Engineer: The target is a DUF1476 domain-containing protein from Cohaesibacter: MTTFDNREFGYEAKFAHDQEVIFRATARRNKLIAHWAADKLGFIEEEAGKYADLMIRNSLKVSDDDDVVHRILEDFRNHGMPWSEHRIRQKLSHFMSIALGEVTASA

The starting binder is a nanobody: QLQLVESGGGLVQAGGSMRLSCAASGSIDDTTIGWHRQAPGKQRELVAAIRRDKTKYDDSVKGRFTISRDNTKNTVYLQMNSLKVEDTAVYYCARGKVSSGEWKYYWGQGTQVTVSS

Predicted structure:
Amino acid sequence: MTTFDNREFGYEAKFAHDQEVIFRATARRNKLIAHWAADKLGFIEEEAGKYADLMIRNSLKVSDDDDVVHRILEDFRNHGMPWSEHRIRQKLSHFMSIALGEVTASA
Amino acid sequence: QLQLVESGGGLVQAGGSMRLSCAASGSIDDTTIGWHRQAPGKQRELVAAIRRDKTKYDDSVKGRFTISRDNTKNTVYLQMNSLKVEDTAVYYCARGKVSSGEWKYYWGQGTQVTVSS
């Protein structure tokens, strides 16, 4: 076994770790933005939790930023709050930053 | 079907106070009732909400606005103190409910609040 074999193994381990971090951070980000959306819609206590769970369950591809963004845009539009896609993407990015910080701190 | 009617809006000078009322046609005991506002050229945004004994406020109104309810009259109030020109908006009373696979929201017609400097 040579140095090249060790580097390839290290790259594979790092790639798997980075994918796990992204997966965990994405799930946390989605929970954060769902509760933020519930807050903006005025839901309180258990109703906020019910809305957040419903929004997440109704997202077909929760790992897809576009699906999450468009779900929130639809809910806000139906609530009379026509936020721009740009503003929602800013919130998503903000919560991803928070989620990444939380996940990497616990790693 | 629940109907909501806002009242109490009008013109007030900056630093003044105003009280909005939201009368519901049915029971509000087990629902979230909120006040939202939409300023000219802005998006509609939550101001305050109440469910049972719990309240929520937007940071821009904390300490100045108070939401309350009277279940015997099926009415929710928004007391607005230390009003600023930035508080100028149409104020909407709304009821939100999440149930079995969906959520629904019911709006009043709105009442104009204008704060002059």

What is the site like?

Analyst: Numbering each chain sequentially, without an antibody scheme, it spans target loops G42 to I44 and G80 to W83 and neighboring helices rich in acidic residues. All structures and binding effects here are computed, with no experimental test.

Engineer: What comes of T to N at position 32 in CDR1, with Y to W at 105 in CDR3?

Analyst: Computed binding goes up, making this the working design. The start has no reliable pose. Now N32 hydrogen-bonds to the backbone of target G42 and I44, while W105 lies against target L41, G42, F43 and H79. Either substitution could be responsible.

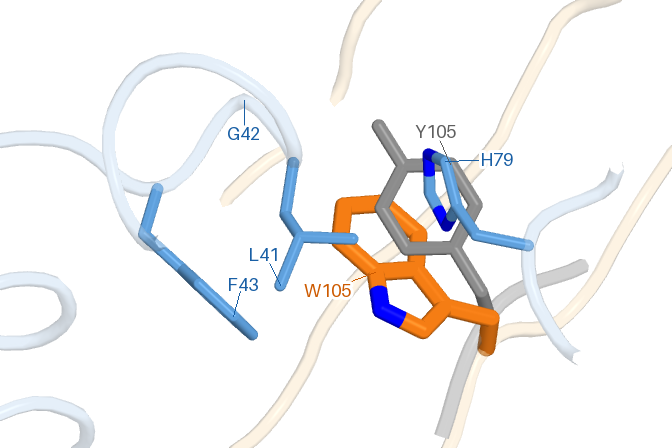
Y to W at 105 beside target L41, G42, F43 and H79, with the old side chain gray, the new orange and target residues blue. Here and below, any dashes link polar atoms that lie close in one sampled model; the description keeps to bonds found in a majority of the models.

Engineer: And G to Y at 101, in CDR3?

Analyst: Predicted affinity increases, and Y101 stays. It only grazes target L54 and N58, but binder S100 gains a backbone hydrogen bond to target R57. Replacing flexible glycine may steady the loop.

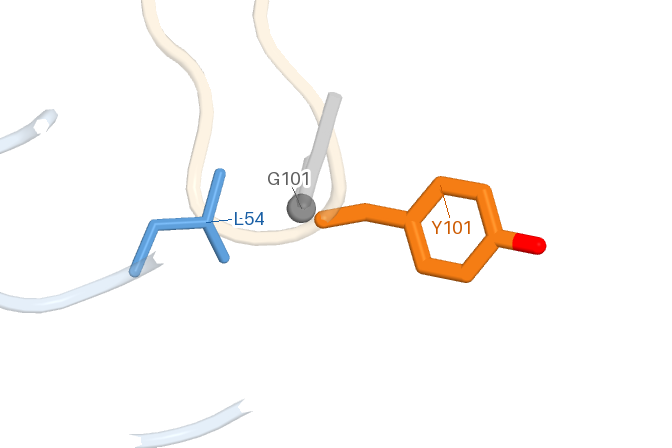
G to Y at 101, near target L54.

Engineer: How about K to F at 56 in CDR2, Y to I at 101 and W to S at 105?

Analyst: That scores far below the working design, with no dependable pose. It removes K56's salt bridge to target D39 and the ring resting on target F43 and H79; either loss could matter.

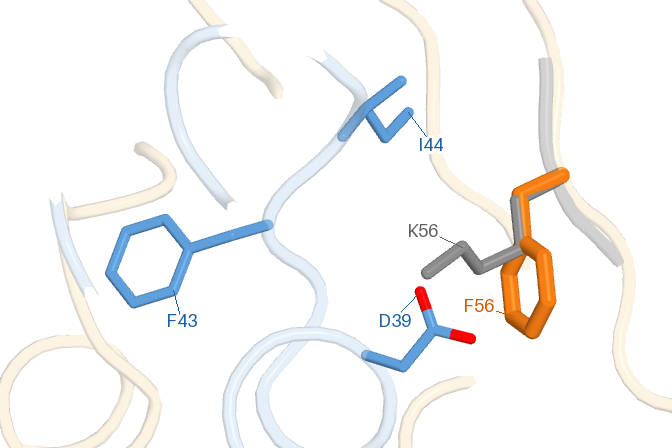
K to F at 56, overlaid on the earlier pose, with target D39, F43 and I44.

Engineer: What does V to F at 98 in CDR3 do?

Analyst: It underperforms in silico. The larger side chain reaches target L54, but binder W103 loses its contact with target F43, and binder W105 with target G42. Here the ring may displace its neighbors.

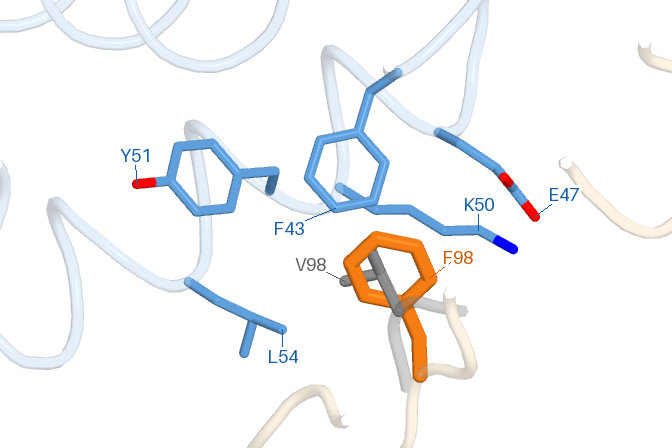
V to F at 98, among target F43, E47, K50, Y51 and L54.

Engineer: And N to G at 32, S to G at 99 and W to R at 103?

Analyst: Computed binding goes down sharply. G32 loses the hydrogen bonds to the target backbone, and G99 its faint touch on target L54. R103 forms a salt bridge with target D75 but leaves target F43. The new charge pair apparently cannot offset the losses.

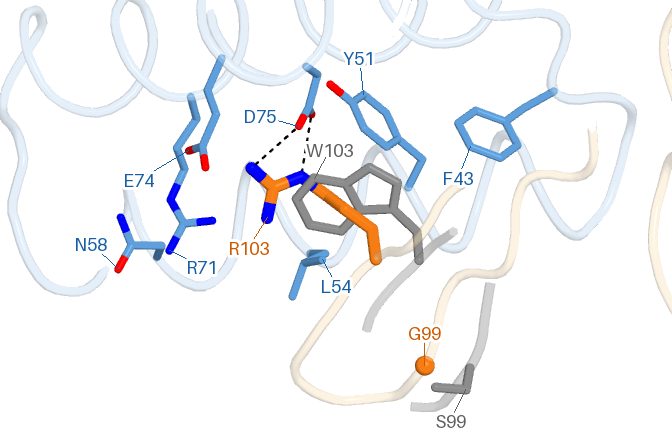
W to R at 103 and S to G at 99, with target F43, Y51, L54 and D75.

Engineer: What about V to F at 98 with W to Y at 103?

Analyst: Predicted affinity decreases. Y103 holds on to target F43 and adds a hydrogen bond to target D75, but binder W105 again slips off target G42.

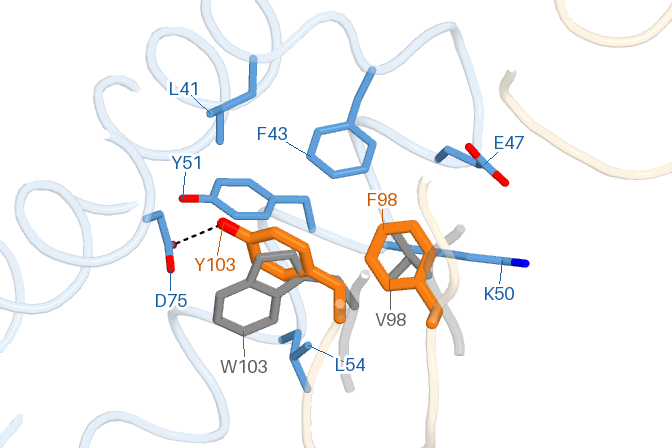
W to Y at 103 and V to F at 98, with target F43, Y51 and D75.

Engineer: And R to K at 51 in CDR2, with G to D at 96 in CDR3?

Analyst: The pair underperforms badly in silico, leaving no trustworthy pose. In the working design, R51 pairs with target E46 and G96 brushes target F43. A carboxylate beside that ring could be costly, though this round cannot separate the substitutions.

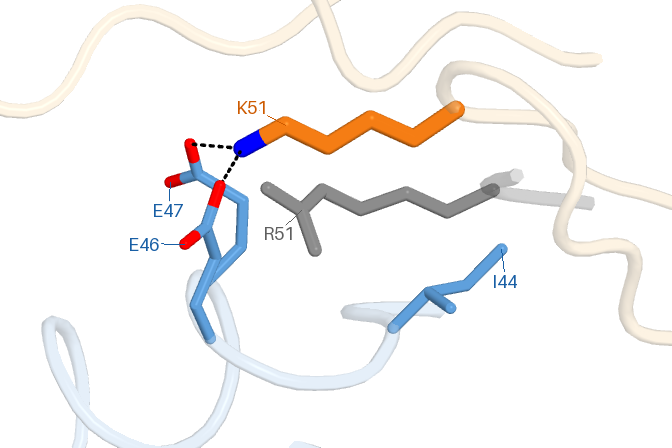
R to K at 51, with target I44, E46 and E47.

Engineer: What about W to Y at 103 alone?

Analyst: It scores about level, so W103 stays. Both rings contact target F43, Y51 and D75. Tyrosine's hydrogen bond to that aspartate may compensate for its smaller surface.

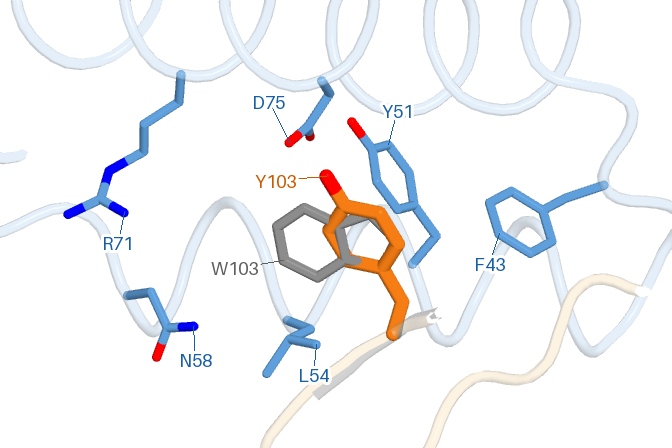
W to Y at 103, beside target F43, Y51 and D75.

Engineer: And N to Q at 32, G to V at 96 and W to Y at 103?

Analyst: This outperforms the working design in silico, and all three carry forward. Q32 keeps both bonds to the target backbone, V96 settles against target F43, and binder R51 gains a salt bridge to target E47. Since Y103 alone is neutral, the gain probably involves position 32, 96 or both.

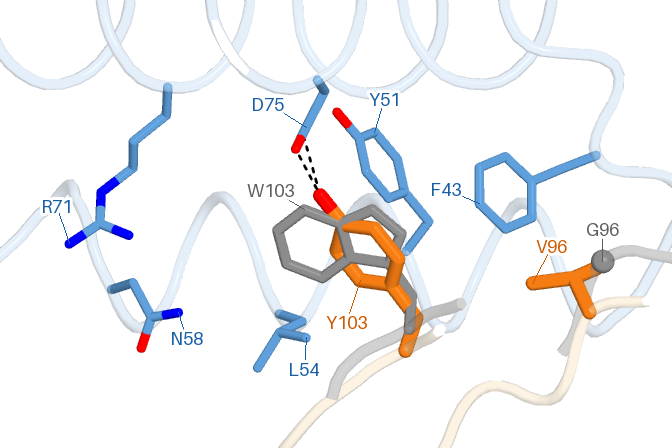
W to Y at 103 and G to V at 96, with target F43, Y51 and D75.

Engineer: What does V to F at 98 do on this background?

Analyst: Predicted affinity increases, and F98 is kept. It adds target Y51 and L54 to valine's contacts with F43, E47 and K50, while binder framework residue H36 regains a hydrogen bond to target H79. The earlier design with F98 and Y103 differs only at 32 and 96, so those positions seem to decide whether the ring fits.

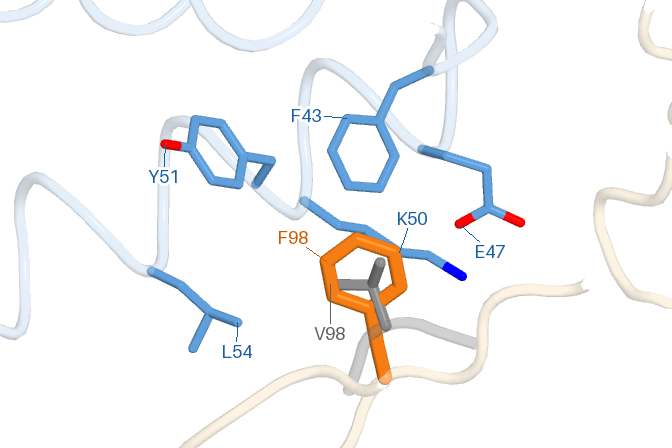
V to F at 98, with target F43, E47, K50, Y51 and L54.

Engineer: How does Y to E at 103 fare?

Analyst: Computed binding goes down steeply. Glutamate keeps target L54 but loses F43, Y51 and D75. It lacks a broad packing face, and the target aspartate probably repels it.

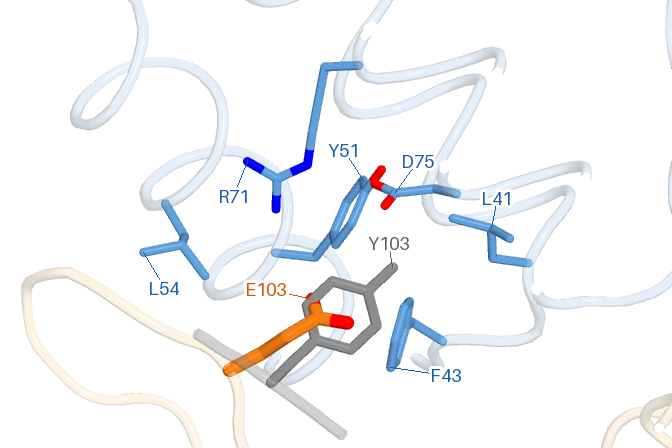
Y to E at 103, near target F43, Y51, L54 and D75.

Engineer: And F to K at 98 with Y to W at 103?

Analyst: That scores far below the working design. K98 merely skims target L54, giving up phenylalanine's packing, and W103 lacks the bond to target D75. Lysine is the likelier cause, since the two rings at 103 tie on an earlier background.

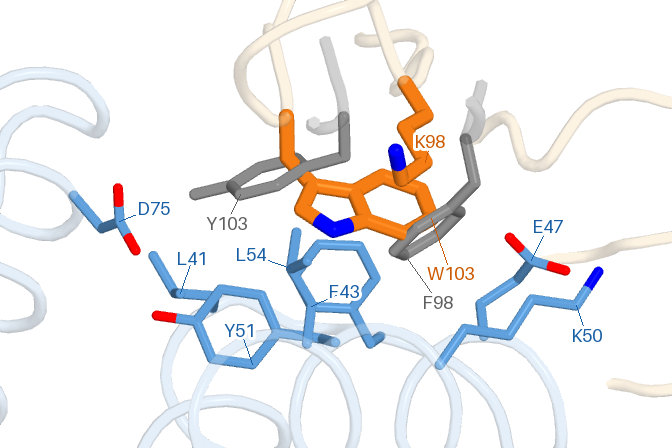
Y to W at 103 and F to K at 98, with target F43, Y51, L54 and D75.

Engineer: What about S to G at 100, in CDR3?

Analyst: Predicted affinity holds about steady, and S100 stays. The backbone hydrogen bond to target R57 disappears, but binder Y101 now leans on that arginine, perhaps compensating.

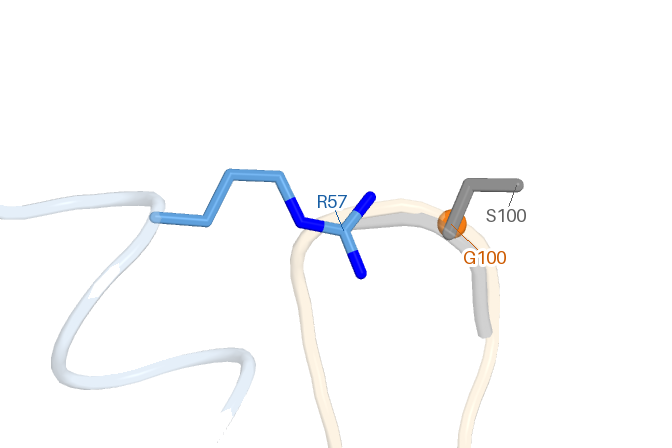
S to G at 100, beside target R57.

Engineer: And S to R at 100?

Analyst: Computed binding is essentially unchanged, so serine remains. The bond to target R57 survives, being made by the backbone, and the neighboring positive charges carry no evident net cost.

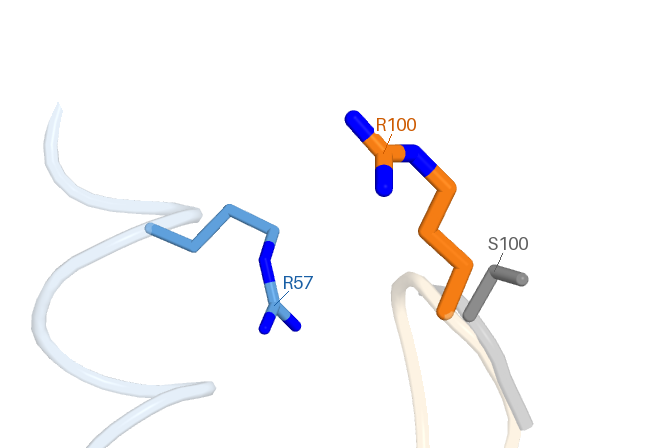
S to R at 100, beside target R57.

Engineer: What of A to F at 49 in CDR2, R to E at 51 and Y to H at 103?

Analyst: Predicted affinity decreases greatly. Position 49 shifts from target I44 to G42, and H103 keeps the bond to target D75 but loses F43 and L54. E51 replaces salt bridges to target E46 and E47 with likely repulsion. Any of these could contribute.

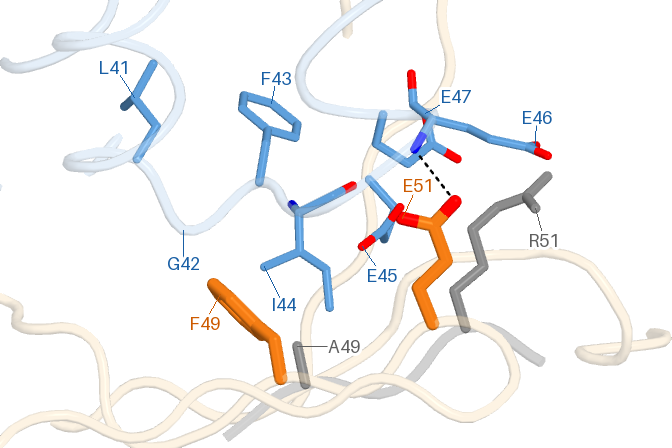
R to E at 51 and A to F at 49, with target G42, I44, E46 and E47.

Engineer: And Q to N at 32?

Analyst: It underperforms by a wide margin in silico. Asparagine still bonds to the backbone of target G42 and I44 but stops packing against F43 and I44, and binder H36 and K56 each lose a hydrogen bond. Asparagine manages that packing in earlier designs, so glutamine's extra reach seems important in these particular surroundings.

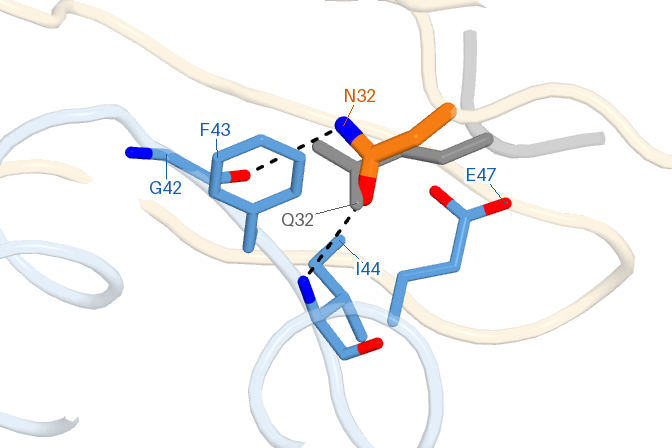
Q to N at 32, with target G42, F43, I44 and E47.

Engineer: Which design comes out best?

Analyst: The one carrying Q32, V96, F98, Y101, Y103 and W105: QLQLVESGGGLVQAGGSMRLSCAASGSIDDTQIGWHRQAPGKQRELVAAIRRDKTKYDDSVKGRFTISRDNTKNTVYLQMNSLKVEDTAVYYCARVKFSSYEYKWYWGQGTQVTVSS

It scores far above the start, with moderate confidence in the predicted interface.

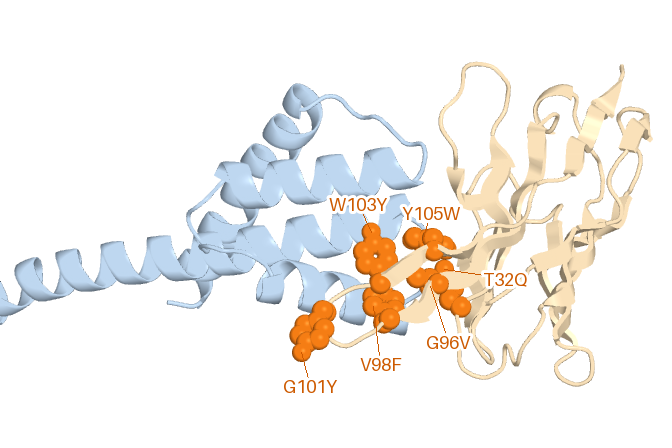
The final complex, with the target pale blue, the binder pale orange and side chains differing from the start as orange spheres.

Engineer: So what does this target want from a binder?

Analyst: The predictions favor surrounding target F43 with nonpolar CDR3 side chains: V96, F98, Y103 and W105. F98 and Y103 extend over target Y51 and L54, though F98 helps only once Q32 and V96 are present. At 32, they favor an amide long enough to bond to the target loop and pack against it.

Positive CDR2 residues complement the acidic edge: R51 meets target E46 and E47, K54 meets target E45, and K56 meets target D39. Framework residues H36, Q43, R44 and W107 cover target H79 to W83, while binder position 100 tolerates variety.

The predictions disfavor glutamate at 103 and shortening Q32. With less certainty, because those substitutions come in groups, they also argue against charges at 96 or 98, arginine at 103, an acid at 51, and giving up K56 or W105.